A glutamate sits in the middle of the site, in a target loop where a leucine and a tyrosine give way to three acidic residues in a row. The target is an alpha-L-fucosidase C-terminal domain-containing protein from the PVC group, and the binder is an antibody Fv.

Target sequence: MGGRPIRSLVNENLAPYCQEDIRFTVKEGNLYAFVLARPTKDIVIKTLATGGLYEDEIARVSMLGSDERIEWNRSAAGLAIKLPQTLPGQRVVGFEIPAQ

Starting design: VH: DVQLQESGPSLVKPSQTLSLTCSVTGDSITRGFWSWIRKFPGNRLEYMGYVDYQGGTYYNPSLKSRISITRDTSKNQYYLDLNSVTTEDTATYYCANRGRGYWGQGTLVTVSA VL: DIVLTQSPATLSVTPGNSVSLSCRASQSVFIGVHWYQQKSHESPRLLIKYATSLESGIPSRFSGSGSGTDFTLSINSVETEDFGMYFCQQNGNLPKTFGGGTKLEIK

In silico complex, binder last:
Amino acid sequence: MGGRPIRSLVNENLAPYCQEDIRFTVKEGNLYAFVLARPTKDIVIKTLATGGLYEDEIARVSMLGSDERIEWNRSAAGLAIKLPQTLPGQRVVGFEIPAQ
Amino acid sequence: DVQLQESGPSLVKPSQTLSLTCSVTGDSITRGFWSWIRKFPGNRLEYMGYVDYQGGTYYNPSLKSRISITRDTSKNQYYLDLNSVTTEDTATYYCANRGRGYWGQGTLVTVSA
Amino acid sequence: DIVLTQSPATLSVTPGNSVSLSCRASQSVFIGVHWYQQKSHESPRLLIKYATSLESGIPSRFSGSGSGTDFTLSINSVETEDFGMYFCQQNGNLPKTFGGGTKLEIK
């Protein structure tokens, strides 16, 4: 999903996610990106690169369950998100990217 | 209140360059994604490419060696150049901003000797 | 390239009835497809973004559903102004591609 196929879950113990495993949803025009493993370094969402698949402007990025201001930059390499100081939850981290 | 209007020649000879202009009113091309799409006879659509708000471009690989999409922000216009055309490039050409759902009226370009 | 197969190619309907138009992708696509309407002698109009998000100004009788490879545009109580061509478009992989279209016509 984040530029790579999701690992198979045929054997539920063989395919752990890593922070490059991203799932997307859209609700009311807003894009949600879910990092499927707790990130330990800056996050790069390759599918949201400029010159690529996502053709909407990105003006704001916020983390679900947090008021922390998110530092981000969008380039040809992807949407880069500096590792947040405090991550909510244990494994999955969600980001909201509002419609423009 | 956003409007896109294609302009350029309706007839181009084979091996020449097809050059089209999209004039945009009601919005600034420094925001969003500004595309060229063409519709062949028989209703087949092809996404040709775009120029984005940062001046970055995407080109369909099938056209990569022949296509150029540029812009002039002072005129609020963006452009299509398609080199070395053949009769297979005969189509209705649309400019579009897909993020906001706006399309131009389309302009038929015929490539014929 | 991701191939989008739209079915049926032509769909005849009496106004007031409901219809569903299918768009199937040859592989999973990034957050779904966009749906466009093109009436005779008009420019295409965006109806649905990202499989399910109804565009502003589009009547609520239009809705989109589906995920992965199977997507549906539904029109509840078709009105006479709804007749025309419908296209899906994907952004799941480059190059961006369109389906072949479904013609919605009066029965």

All structures and outcomes here are computed, not measured. Numbering is sequential along each chain, and residues without a chain label belong to the target.

That glutamate, Glu55, starts with salt bridges to heavy-chain Arg98 and light-chain Lys96 and a hydrogen bond to heavy-chain Tyr47. Each trial modifies the incumbent, the best design so far.

## Trial 1

Heavy-chain Phe33 to Tyr comes with light-chain Lys96 to Tyr. The phenylalanine lies against Glu55 and Asp56; the lysine pairs with Glu55 and hydrogen-bonds to the Gly52 and Leu53 backbone.

The verdict on this variant is far worse predicted binding. No reliable pose emerges, but losing a positive charge beside Glu55 plausibly contributes.

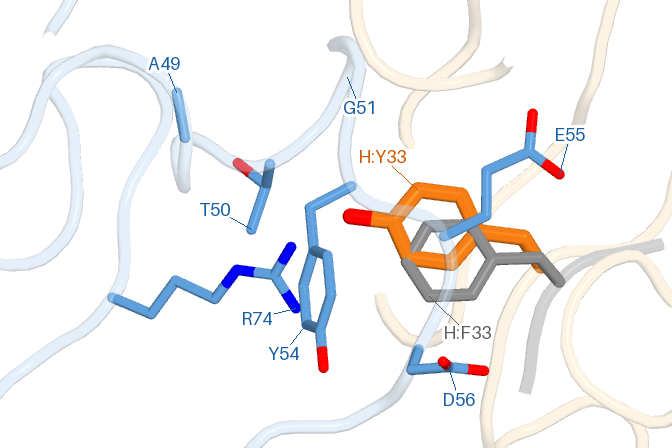
Heavy-chain Phe33 (gray) to Tyr (orange), overlaid on the earlier pose, with target residues including Glu55 and Asp56 in blue. Here and below, any dashes link polar atoms that lie close in one sampled model; the discussion ignores those that don't recur across predictions.

## Trial 2

Heavy-chain Phe33 to His changes the same ring, while light-chain Ser28 to Met alters a residue without steady target contact.

The pair leaves a weaker predicted binder. Its placement is uncertain, though histidine may cover the loop less well than phenylalanine.

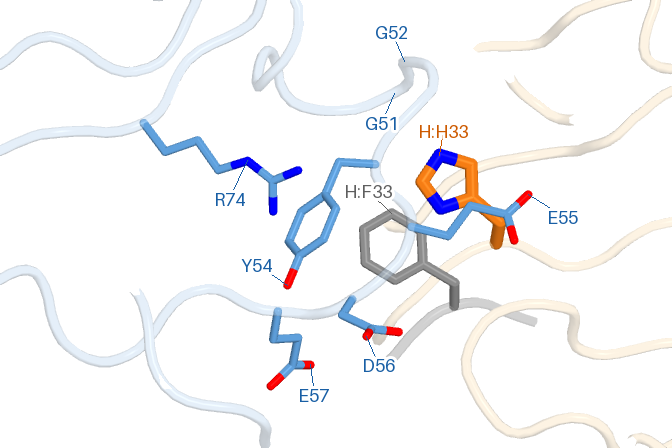
Heavy-chain Phe33 to His, near Glu55 and Asp56.

## Trial 3

Heavy-chain Ser35 to Tyr accompanies heavy-chain Tyr53 to Asp. The serine grazes Glu55, and the original tyrosine rests on Glu57.

If tested, this variant is expected to trail the incumbent. It has no dependable pose; repulsion from Glu57 and crowding near Glu55 are both possible.

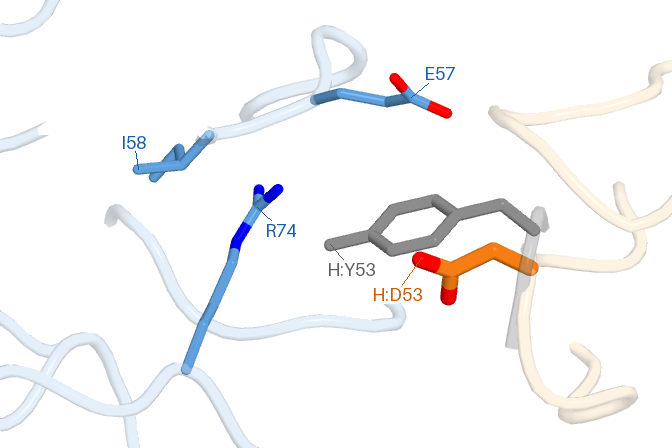
Heavy-chain Tyr53 to Asp, overlaid on the earlier pose beside Glu57, Ile58 and Arg74.

## Trial 4

Heavy-chain Tyr50 to Asn comes with light-chain Val29 to Ala. The tyrosine touches Gly51 and Glu55 and hydrogen-bonds to the Gly51 and Gly52 backbone; the valine has no consistent contact.

Here the prediction is better binding, and both substitutions are carried forward. The asparagine only brushes Glu55, but heavy-chain Arg31 gains a salt bridge to Glu57, heavy-chain Tyr53 a hydrogen bond to the Ile58 backbone, and light-chain Ile31 contact with Tyr54. Smaller side chains may let neighbours settle closer, though neither substitution is isolated.

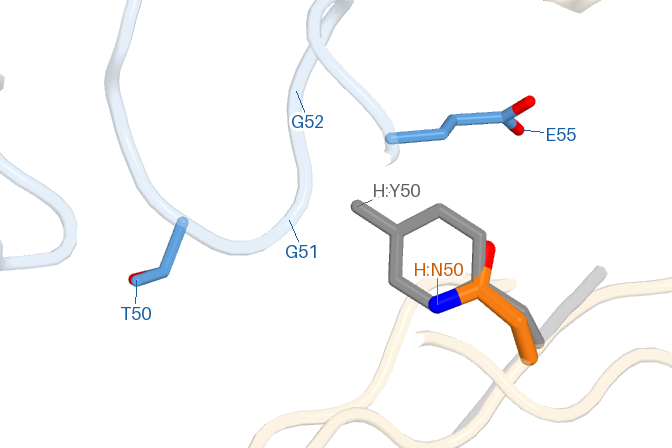
Heavy-chain Tyr50 to Asn, near Gly51, Gly52 and Glu55.

## Trial 5

Light-chain Asn91 to Lys replaces a residue that touches Leu53 and hydrogen-bonds to its backbone and to Glu55.

This leaves a far weaker predicted binder, with no trustworthy pose. Lysine looks attractive beside an acid, but probably cannot reproduce the short amide's hydrogen-bond geometry.

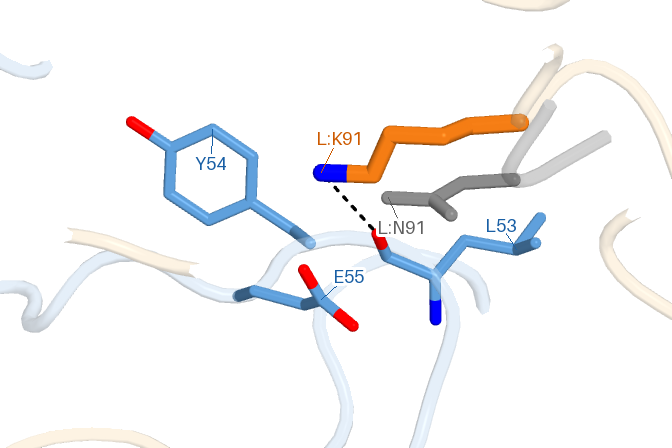
Light-chain Asn91 to Lys, near Leu53, Tyr54 and Glu55.

## Trial 6

Heavy-chain Arg31 to Leu joins light-chain Gly92 to Thr. The arginine pairs with Glu57, and the glycine skims Leu53.

In a test, the variant is expected to fall far behind the incumbent. Its pose is unresolved, but leucine cannot form the salt bridge, a likely cost.

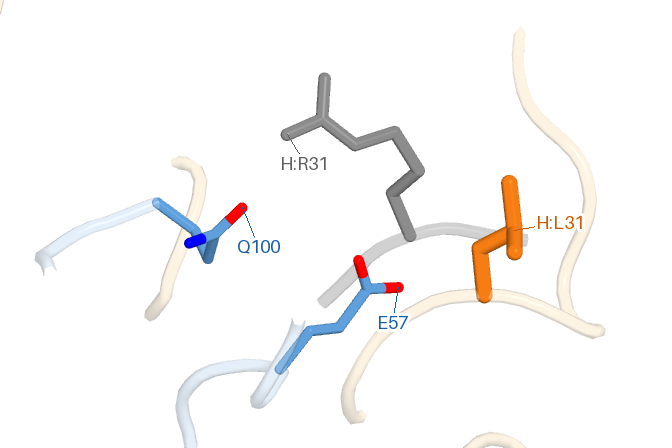
Heavy-chain Arg31 to Leu, near Glu57 and Gln100.

## Trial 7

Heavy-chain Arg31 to Asn and heavy-chain Gly32 to Ser change two partners of Glu57, one making a salt bridge, the other a backbone hydrogen bond.

The modelled result is far worse binding. Both new residues merely graze Glu57, and heavy-chain Tyr53 loses its bond to Ile58. Heavy-chain Arg100 picks up a salt bridge to Glu57, apparently too little compensation.

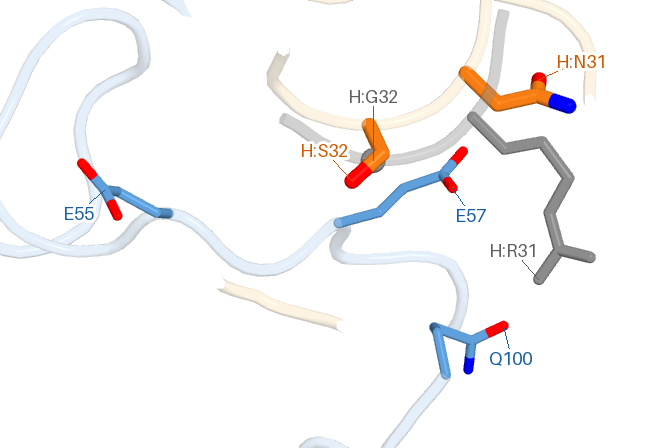
Heavy-chain Arg31 to Asn and heavy-chain Gly32 to Ser, near Glu55, Glu57 and Gln100.

## Trial 8

Heavy-chain Phe33 to Gly is paired with light-chain Tyr50 to Val. The phenylalanine covers Glu55 and Asp56; the tyrosine contacts Val26 and Tyr54 and hydrogen-bonds to Asp56.

These substitutions make the binder far weaker in prediction. It cannot be placed reliably, and removing two rings probably sacrifices considerable packing.

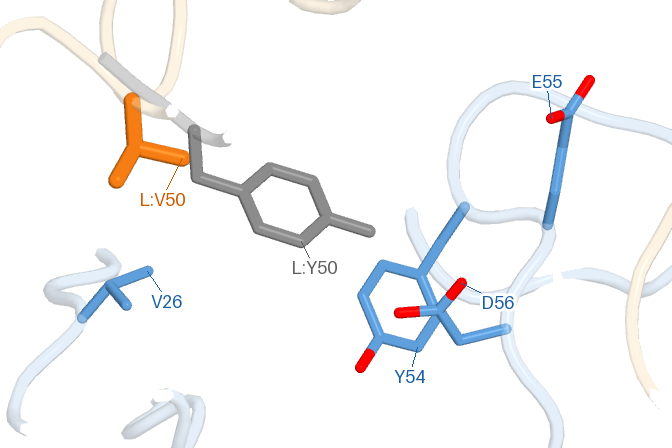
Light-chain Tyr50 to Val, near Val26, Tyr54 and Asp56.

## Trial 9

Light-chain Tyr50 to Asn alone changes that partner of Val26, Tyr54 and Asp56.

If tested, it is expected to finish behind the incumbent. Asparagine scarcely reaches Val26, and heavy-chain Arg31 loses its salt bridge. Two hydrogen bonds to the target backbone appear elsewhere, but the tyrosine's reach and hydroxyl seem worth more.

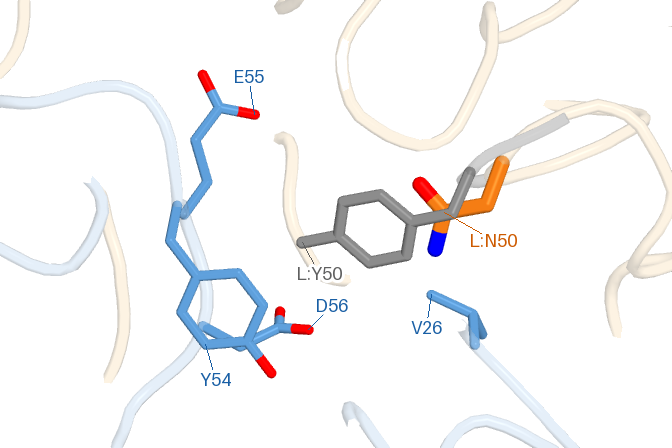
Light-chain Tyr50 to Asn, near Val26, Tyr54 and Asp56.

## Trial 10

Light-chain Phe30 to Ser comes with light-chain Ile31 to Tyr. Both originals touch Phe24 and Tyr54; the phenylalanine also meets Thr47 and Leu53, the isoleucine Val26 and Leu31.

For this variant, the forecast is far worse binding. Serine keeps only a glancing contact with Phe24, while the new tyrosine takes over the phenylalanine's partners and hydrogen-bonds to Thr47. The cost may lie elsewhere: heavy-chain Tyr53 loses its bond to Ile58, and light-chain Asn91 its bond to Glu55.

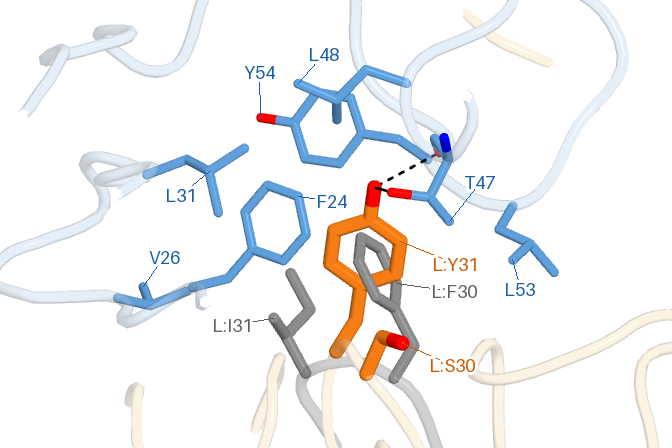
Light-chain Phe30 to Ser and light-chain Ile31 to Tyr, near Phe24, Val26, Thr47 and Tyr54.

## Trial 11

Light-chain Phe30 to Leu and light-chain Tyr50 to Ile replace the rings facing Phe24 and Val26, respectively.

They leave a weaker predicted binder. Leucine just brushes Thr47, and isoleucine keeps Val26 but not Tyr54 or Asp56. Hydrophobicity alone seems insufficient to replace these rings.

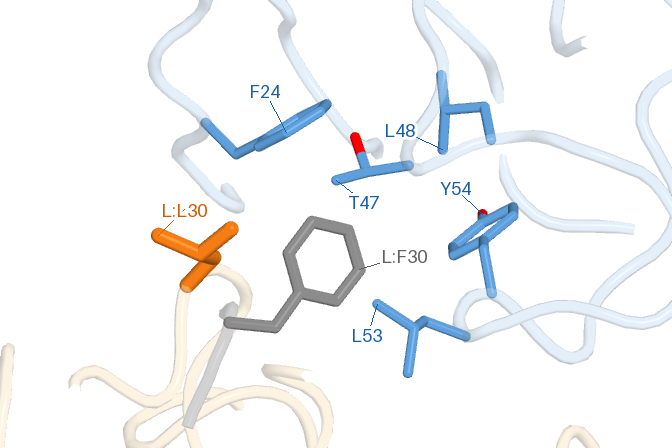
Light-chain Phe30 to Leu, near Phe24, Thr47 and Tyr54.

## Trial 12

Heavy-chain Tyr53 to Gln accompanies light-chain Asn93 to Trp. The tyrosine rests on Glu57 and hydrogen-bonds to Arg74 and the Ile58 backbone; the asparagine grazes Leu53.

Testing is expected to put this variant far behind the incumbent. Without a credible pose, lost tyrosine contacts cannot be distinguished from crowding by tryptophan.

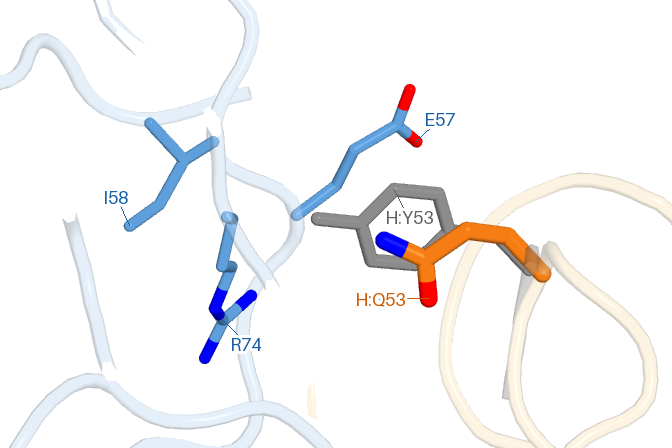
Heavy-chain Tyr53 to Gln, overlaid on the earlier pose beside Glu57, Ile58 and Arg74.

## Trial 13

Heavy-chain Tyr53 to Arg revisits that tyrosine, alongside light-chain Asn91 to His at the contact with Leu53 and Glu55.

The computed verdict is far worse binding, again without a settled pose. Both original residues make directional hydrogen bonds that the replacements may fail to match.

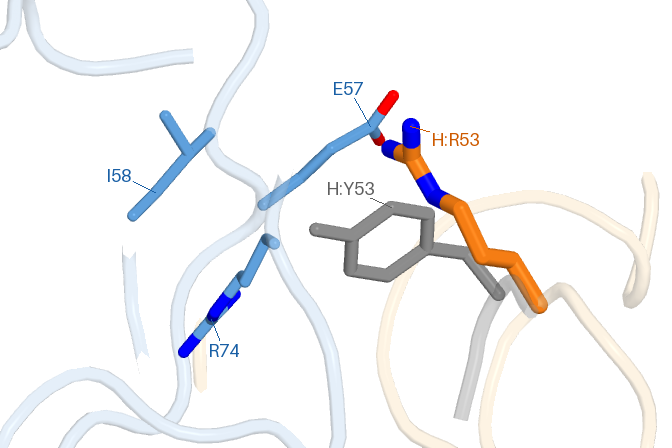
Heavy-chain Tyr53 to Arg, overlaid on the earlier pose beside Glu57, Ile58 and Arg74.

## Trial 14

Heavy-chain Gly32 to Asn joins light-chain Gly92 to Tyr. The first glycine hydrogen-bonds through its backbone to Glu57; the second skims Leu53.

The pair leaves the binder far weaker in the model. Both contacts persist, so they do not explain the result. Light-chain Phe30 slips off Leu53 and Tyr54, and light-chain Ile31 off Leu31, possibly displaced by the added bulk.

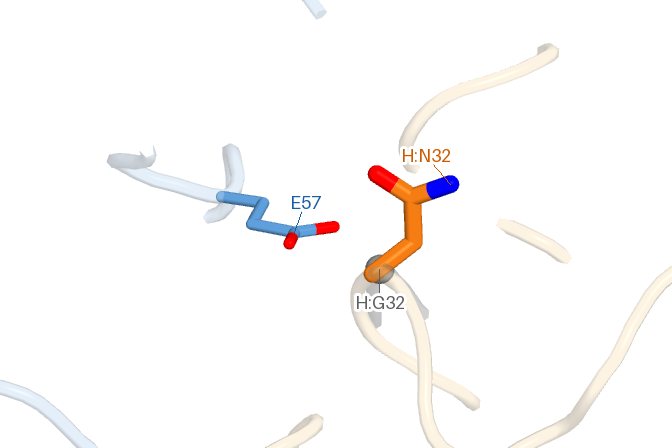
Heavy-chain Gly32 to Asn, near Glu57.

## Trial 15

Heavy-chain Gly32 to Phe comes with heavy-chain Arg98 to Ser. The glycine's backbone bonds to Glu57, and the arginine forms a salt bridge with Glu55.

If tested, this variant is expected to beat the incumbent, and both substitutions are kept. Phenylalanine retains the backbone bond and lies against Glu57 and Gln100. Serine hardly reaches Glu55, but heavy-chain Tyr47 now packs there. Added packing may outweigh the lost salt bridges, including that of light-chain Lys49 with Asp56, though credit cannot be divided between the substitutions.

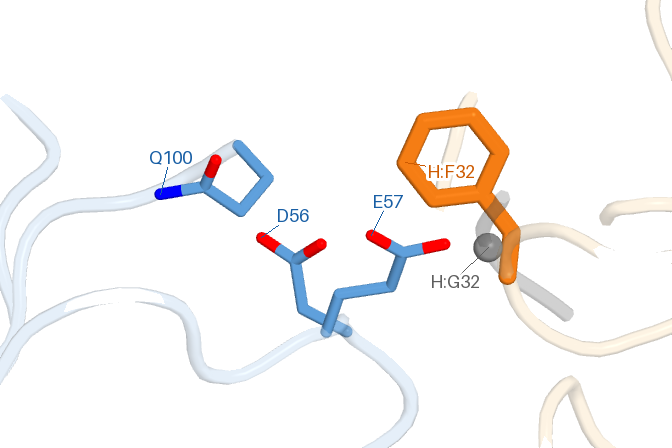
Heavy-chain Gly32 to Phe, near Asp56, Glu57 and Gln100.

## Trial 16

Heavy-chain Asp52 to His changes a residue in faint contact with Thr50 and Gly51.

The prediction here is better binding, and the substitution stays. Histidine settles against both residues, and heavy-chain Gln54 gains a hydrogen bond to Thr50. A ring probably covers this stretch better, and removing negative charge near an acidic loop may help.

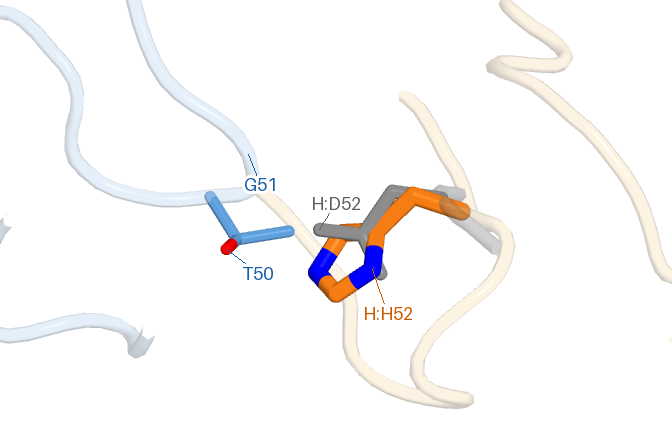
Heavy-chain Asp52 to His, near Thr50 and Gly51.

## What this target wants

The best design combines heavy-chain Gly32 to Phe, Tyr50 to Asn, Asp52 to His and Arg98 to Ser with light-chain Val29 to Ala. It is predicted to bind far better than the start, with moderate confidence in the modelled interface.

Final design: VH: DVQLQESGPSLVKPSQTLSLTCSVTGDSITRFFWSWIRKFPGNRLEYMGNVHYQGGTYYNPSLKSRISITRDTSKNQYYLDLNSVTTEDTATYYCANSGRGYWGQGTLVTVSA VL: DIVLTQSPATLSVTPGNSVSLSCRASQSAFIGVHWYQQKSHESPRLLIKYATSLESGIPSRFSGSGSGTDFTLSINSVETEDFGMYFCQQNGNLPKTFGGGTKLEIK

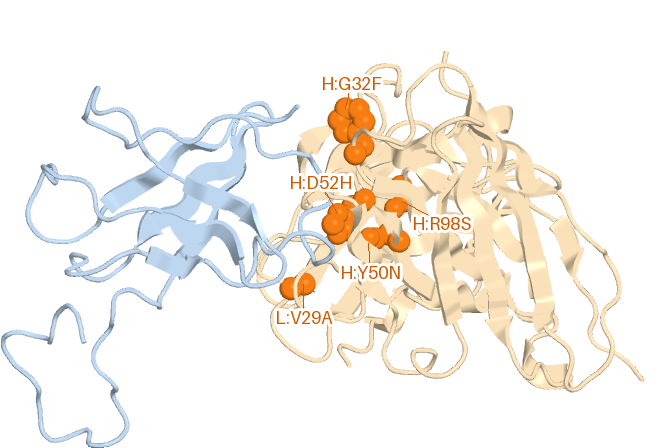
The final complex, with the target pale blue, the binder pale orange and side chains that differ from the start as orange spheres.

The predictions favor well-placed partners for the acidic loop: light-chain Lys96 and the hydroxyls of heavy-chain Tyr47 and Ser98 at Glu55, and heavy-chain Arg31 at Glu57. They favor rings along that loop at heavy-chain positions 32, 33, 52 and 53, the last a tyrosine that also hydrogen-bonds to Ile58 and Arg74. On the hydrophobic flank, they favor aromatic light-chain Phe30 and Tyr50 against the target's Phe24 and Val26, with light-chain Leu94 covering Leu53.

They disfavor lysine in place of light-chain Asn91 and shrinking light-chain Tyr50. Less certainly, because the substitutions came in pairs, they disfavor replacing heavy-chain Arg31, Phe33 or Tyr53, shrinking light-chain Phe30, and enlarging light-chain positions 92 and 93. Even at this acidic site, fit appears to matter more than added positive charge.